# Mutating a nanobody against an ApaG domain

The target is an ApaG domain from Opitutae: MDEQGARSKPSPEGLFVTLDDLKYSYNPIHAPADKPHLFAYHLTIHNHAETSVTILARKWILEYEDGKMDVFEGDKVIGRTPELTPGQSFSYTSFHLVPGNAHARGAFHGVDAEGALFSVVIPEFKMTIPGDAACN

The starting nanobody, numbered sequentially along its chain: QVKLEESGGGLVQAGGSLRLSCAASGSTSSIKDVGWFRQAPGKEREFVADIILLLGVTYYADSVKGRFTIYRDNYKNTVYLQMNSLKPEDTAVYYCNAQTSSSGTDYWGQGTQVTVSS

All structures and changes in binding described here were predicted by computation, not measured.

## I52F, L54V and S103K

In CDR2, I52 lay against target F95, and L54 against target H30, L38, F95 and L97. S103 in CDR3 grazed target F72 and E73. The variant ranked worse than the starting design, which remained the template. No reliable binding pose emerged, and the loss could not be assigned to any one mutation.

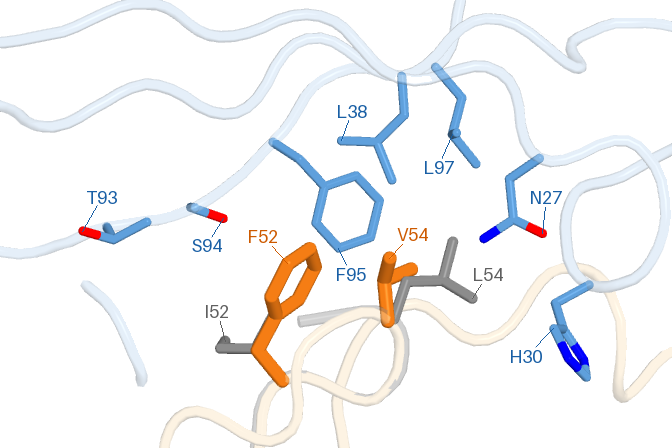
L54V and I52F superimposed on the template's pose near target H30, L38, F95 and L97, with old side chains gray, new ones orange and target residues blue. Here and below, any dashes link polar atoms that lie close in one sampled model; the text follows the consensus of the predictions, so the two can differ.

## L55I

L55 in CDR2 rested on target strand residues L38, A40, S94 and F95. Isoleucine ranked worse, with no dependable pose, and was dropped. It is just as hydrophobic as leucine but branches nearer the backbone, a shape that may have fitted poorly in this version of the loop.

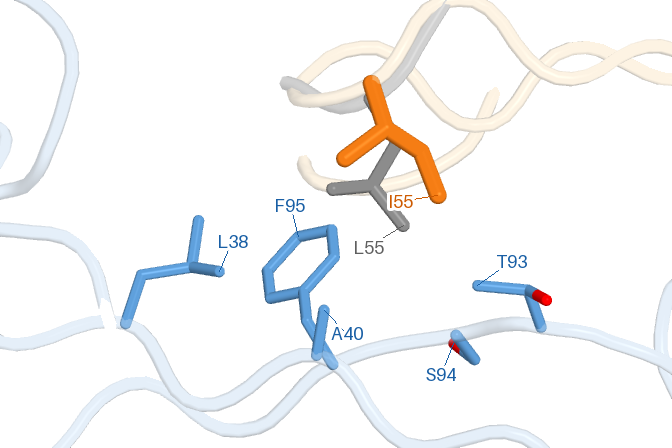
L55I overlaid on the template's pose beside target L38, A40, S94 and F95.

## Q99E

Q99 in CDR3 made only light contact with target R58. With glutamate there, the nanobody was predicted to bind more tightly and became the template. E99 formed a salt bridge with R58, so the likely gain came from offering the arginine an opposite charge on a side chain of nearly unchanged size.

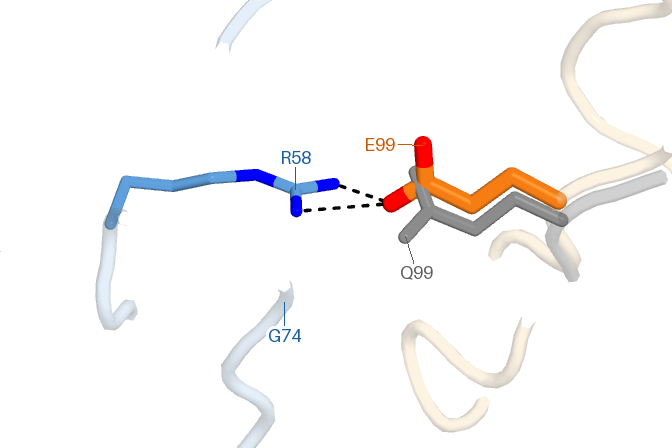
Q99E with target R58 and G74.

## L54T, L55K and S102A

L54 and L55 shared a largely hydrophobic patch around target L38 and F95, while S102 in CDR3 brushed target F72. This variant ranked worse and was set aside. It could not be placed confidently, perhaps because polar threonine and charged lysine were poor substitutes for leucines on that patch.

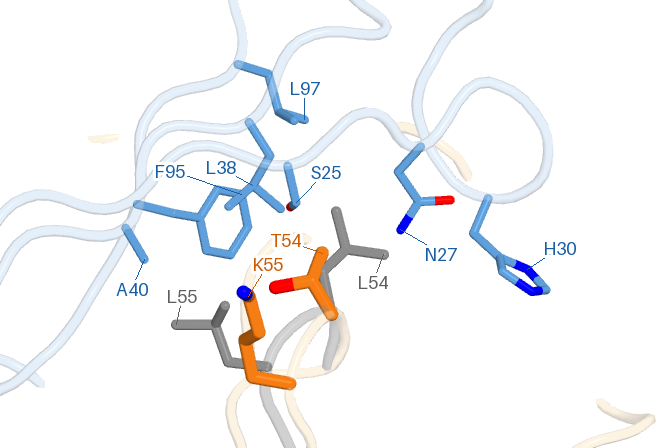
L55K and L54T superimposed on the template's pose near target H30, L38, A40 and F95.

## S102T and G104F

Both CDR3 residues skimmed the target, S102 at F72 and G104 at E73 and G74. The pair ranked better and was carried forward. T102 only grazed target K35 and F72, but F104 settled against target R58, W60, F72, E73 and G74. A ring among these aromatic and long-chain residues probably buried surface that glycine had left open, although neither mutation was tested alone.

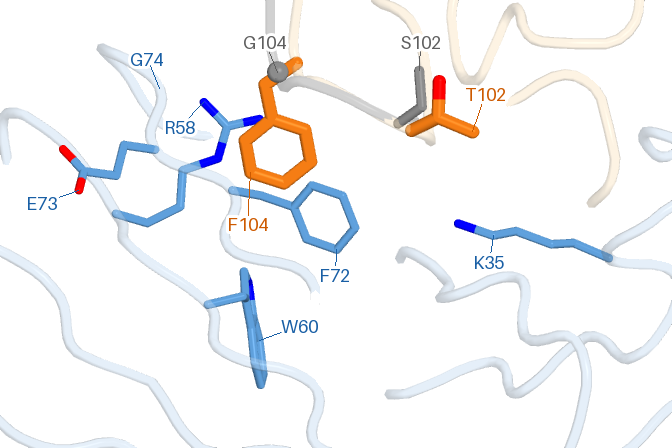
G104F and S102T with target K35, R58, W60 and F72.

## V34I, E99K and F104G

V34 in CDR1 had no lasting target contact, E99 paired with target R58, and F104 covered the patch around target W60 and F72. The variant ranked far worse, leaving the template unchanged. No credible pose was found. Placing a positive charge by R58 while removing the ring plausibly undid both earlier gains.

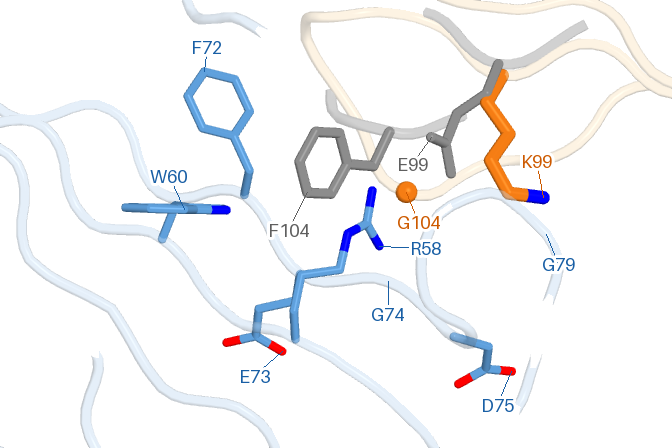
F104G and E99K with target R58, W60 and F72.

## L54I

L54 touched target H30, L38, F95 and L97. Predicted binding was weaker with isoleucine, so leucine stayed. I54 kept H30, L38 and F95 and reached target N27, but lost L97. Elsewhere, binder K32 gained a hydrogen bond to target S94, and framework F47 lost contact with target G79. Leucine's shape seemed to span this patch better.

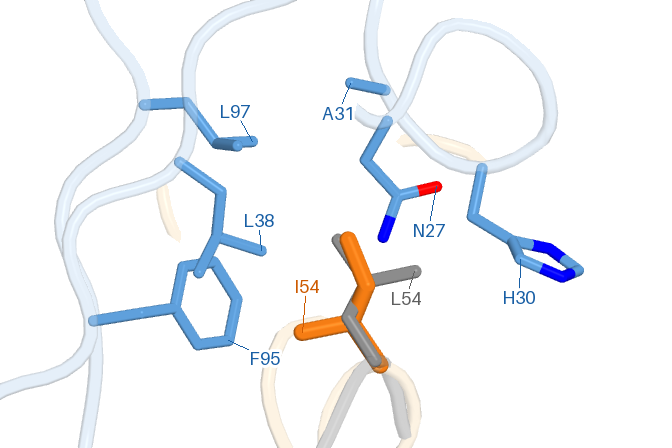
L54I among target N27, H30, L38, F95 and L97.

## I52L

I52 leaned on target F95. The leucine variant ranked better and took over as the template. L52 touched the same residue, while binder K32 gained a hydrogen bond to target S94 and binder L55 lost its contact there. That bond had also appeared with L54I, so a better fit against the F95 ring may have mattered more.

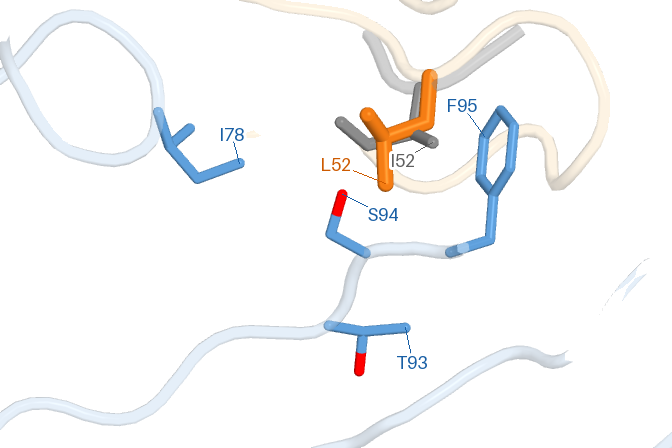
I52L with target I78, T93, S94 and F95.

## K32L

K32 in CDR1 lay on target F95 and hydrogen-bonded to target S94, but its positive charge sat near target R58. Leucine ranked far worse and was rejected, with no trustworthy pose. Removing a likely repulsion was not enough, possibly because a shorter, branched side chain fitted this spot poorly.

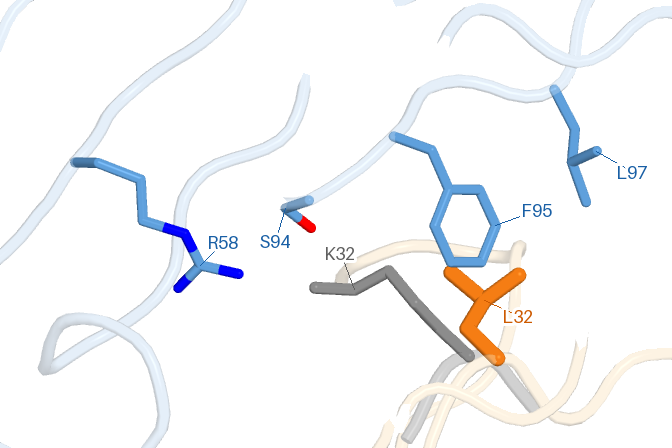
K32L with target R58, S94, F95 and L97.

## S29K, L55D and Y59H

S29 in CDR1 brushed target H30 and P32, and L55 contacted target L38, A40 and F95. Y59 in CDR2 lay against target I78 and Y92 and hydrogen-bonded to the backbone of target T93. Much weaker binding was predicted, and the template was kept. The pose was uncertain, but aspartate on a hydrophobic patch and the loss of tyrosine's reach were both plausible costs.

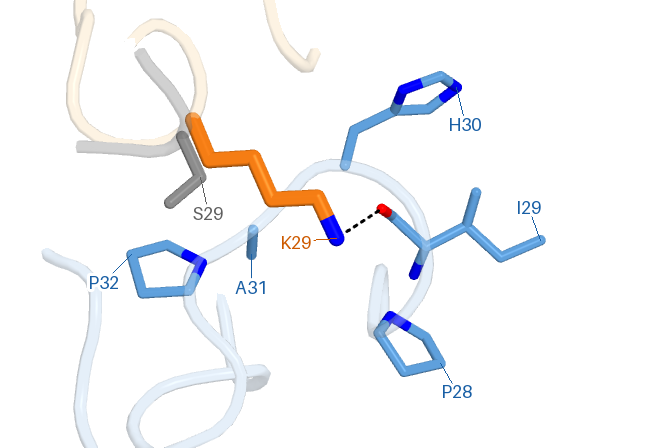
S29K beside target H30, A31 and P32.

## L53I, L55I and D106E

L55 touched target L38, A40 and F95, whereas L53 in CDR2 and D106 in CDR3 had no persistent target contacts. Together the mutations ranked better, and all were retained. I55 kept L38 and F95 but lost A40, I53 and E106 stayed clear of the target, and binder K32 lost its hydrogen bond to target S94.

The contacts did not explain the gain. Since L55I alone had ranked worse earlier, its effect may have depended on its surroundings, now including L52 and I53, or the other mutations may have outweighed it.

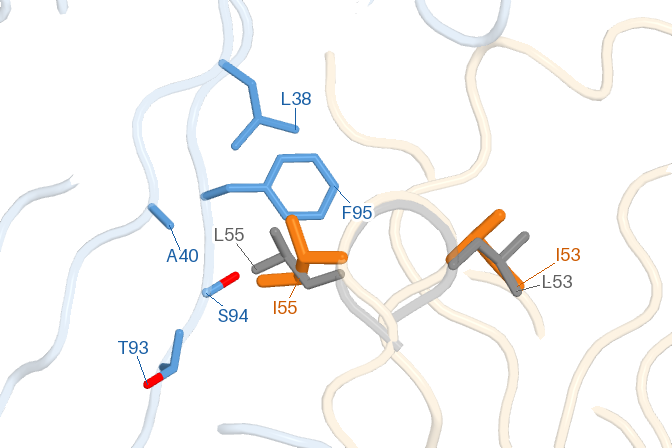
L55I and L53I with target L38, A40 and F95.

## S29I, I55L and F104L

S29 rested on target P32, I55 on target L38 and F95, and F104 on the patch around target W60. The combination ranked worse and was discarded. I29 added target H30 and A31, and L55 regained target A40. L104 kept target F72, E73 and G74 but lost R58 and W60, suggesting that the ring's coverage was worth more than the added contacts.

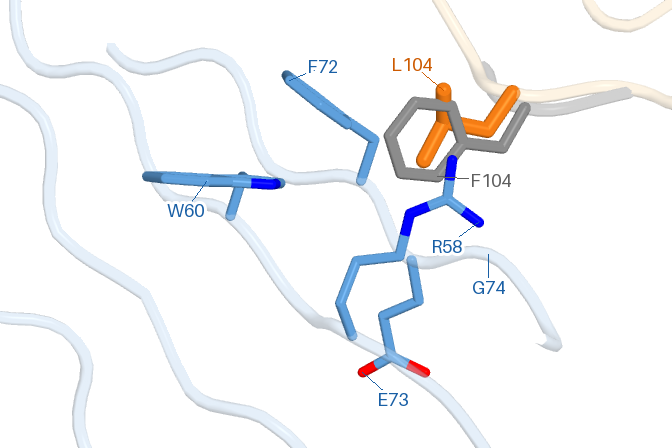
F104L with target R58, W60, F72, E73 and G74.

## S30R, K32L and T105R

S30 in CDR1 and T105 in CDR3 made no regular target contact, while K32 lay on target F95 near R58. The variant ranked far below the template and was not kept. R30 touched target P32 and formed a salt bridge with target D34, but also approached the like charge of target K35. L32 retained F95, and R105 found no partner. Given its earlier result, K32L was a likely contributor, though its contacts did not show why.

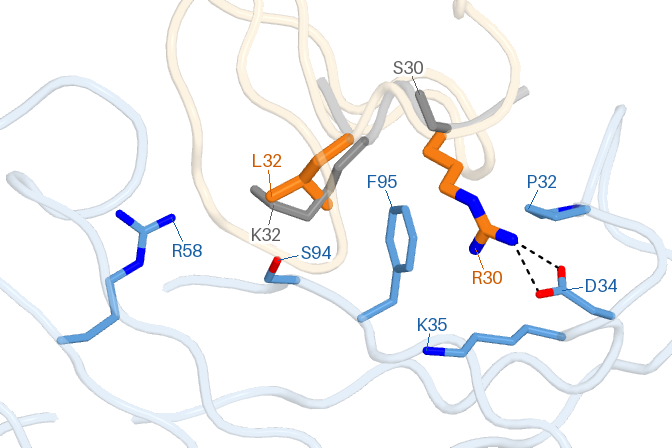
K32L and S30R with target P32, D34, K35, R58 and F95.

## L52G, S103T and F104L

L52 contacted target F95, S103 grazed target F72 and E73, and F104 covered the W60 patch. This variant was predicted to bind far more weakly, so the template stood. G52 lost F95, L104 lost W60, and T103 behaved like serine. Binder K32 regained its hydrogen bond to target S94, and binder I55 reached target T93 and S94, but these apparently could not offset trimming hydrophobic side chains in both loops.

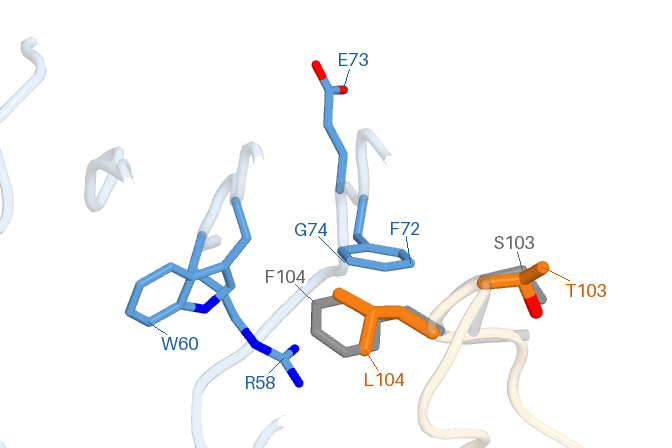
F104L and S103T with target R58, W60, F72 and E73.

## L52I

This mutation restored the original residue where L52 met target F95. It ranked worse, and leucine was retained. I52 still touched F95, and binder I55 gained contact with target S94. Leucine had now outranked isoleucine in different backgrounds, which pointed to a preference for its shape.

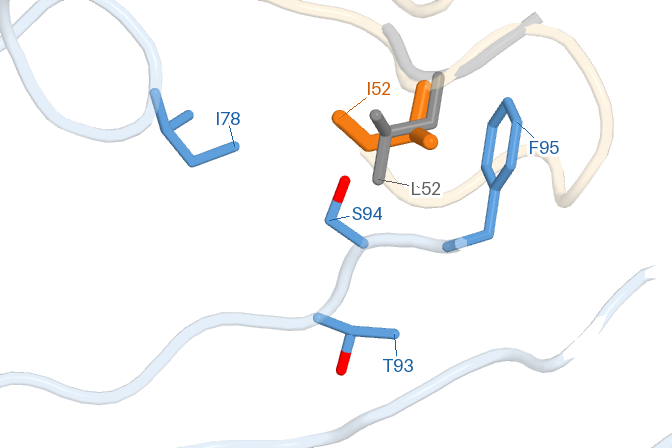
L52I with target I78, T93, S94 and F95.

## T28V, K32M and T105R

T28 in CDR1 and T105 had no stable target contacts, and K32 still lay on target F95 with its charge near R58. Tighter binding was predicted, making this variant the template. M32 kept F95, V28 and R105 remained without partners, and binder T102 gained contact with target D70. Methionine may have preserved lysine's long, unbranched shape while removing the repulsion, something leucine could not do. K32M was not tested alone, however.

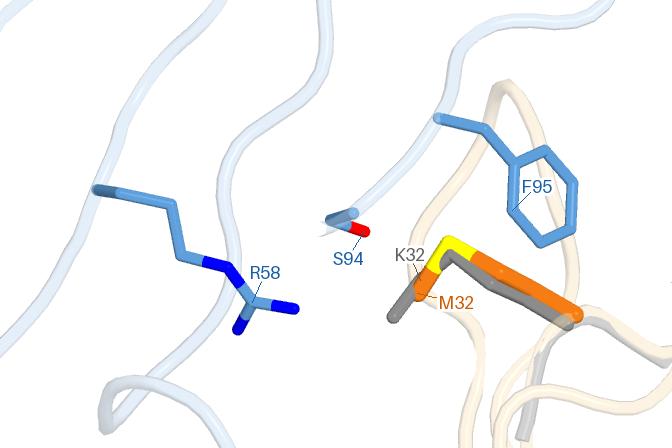
K32M with target R58, S94 and F95.

## D50I, L54F and F104I

D50 in CDR2 touched target I78, L54 contacted target H30, A31, L38, F95 and L97, and F104 occupied the W60 patch. The variant ranked worse and was abandoned. I50 kept I78, but F54 lost L38, I104 lost all lasting contact, and binder T102 left target D70. Binder M32 reached target L97, and binder L52 and I55 reached target S94, probably too little to make up for the vacated patch.

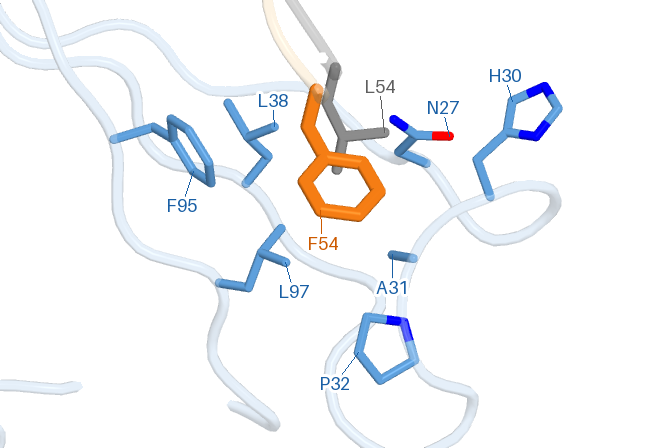
L54F among target H30, A31, L38, F95 and L97.

## S29F, L52W and F104D

S29 skimmed target H30, A31 and P32, L52 lay on target F95, and F104 sat by target W60 and F72. The variant ranked far worse and was rejected. No convincing pose emerged. Tryptophan may have crowded F95, while aspartate would have replaced the ring with a negative charge near target E73.

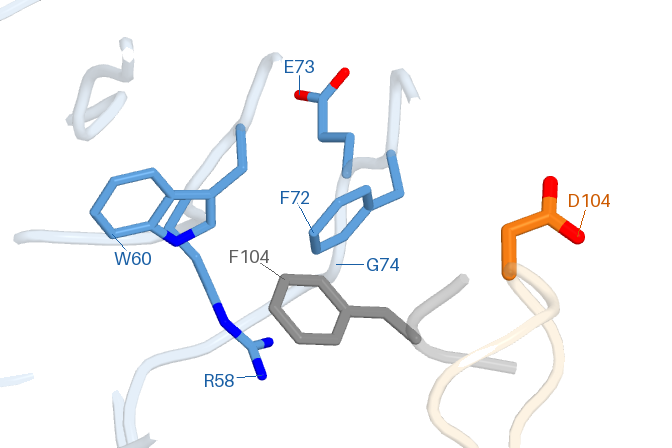
F104D overlaid on the template's pose near target R58, W60, F72 and E73.

## What this target wants from a binder

The best design was the variant that introduced T28V, K32M and T105R: QVKLEESGGGLVQAGGSLRLSCAASGSVSSIMDVGWFRQAPGKEREFVADILILIGVTYYADSVKGRFTIYRDNYKNTVYLQMNSLKPEDTAVYYCNAETSTSFREYWGQGTQVTVSS

It also carried I52L, L53I, L55I, Q99E, S102T, G104F and D106E. It ranked far better than the starting nanobody, and its interface was predicted with confidence.

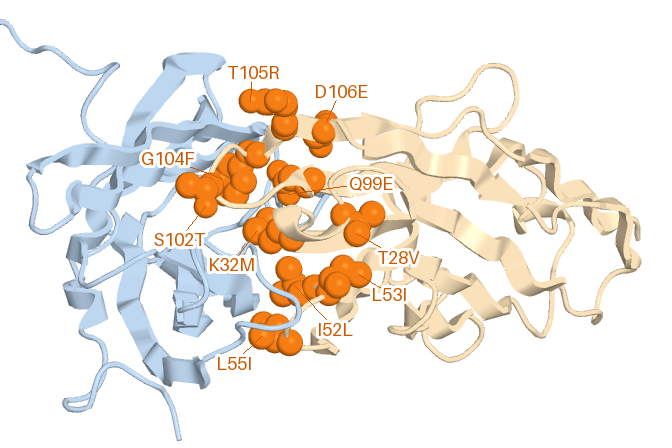
The final complex, with the target pale blue, the binder pale orange and side chains that differ from the start as orange spheres.

The predictions favor medium-sized hydrophobic side chains around target F95 and L38: leucine at binder positions 52 and 54, methionine at 32 and, in the final background, isoleucine at 55. Shape matters, since even exchanging leucine and isoleucine changed the ranking.

In CDR3, they favor a negative charge at 99 facing target R58, and an aromatic ring at 104 against target R58, W60 and F72. Every variant that replaced F104 ranked worse, though each carried other mutations.

The modelled interface also relies on binder Y59 against target I78, Y92 and the T93 backbone, and on framework F37 and F47 along the target's G79–R80 loop. Binder D50, V57, S101 and T102 add contacts with target I78, T93, L97 and D70, respectively. None of these positions was tested alone.

The predictions argue against leucine at 32 and isoleucine at 54. On evidence from combined mutations, they also disfavor glycine or large rings at 52, charges at 55, a positive charge at 99 and smaller side chains at 104.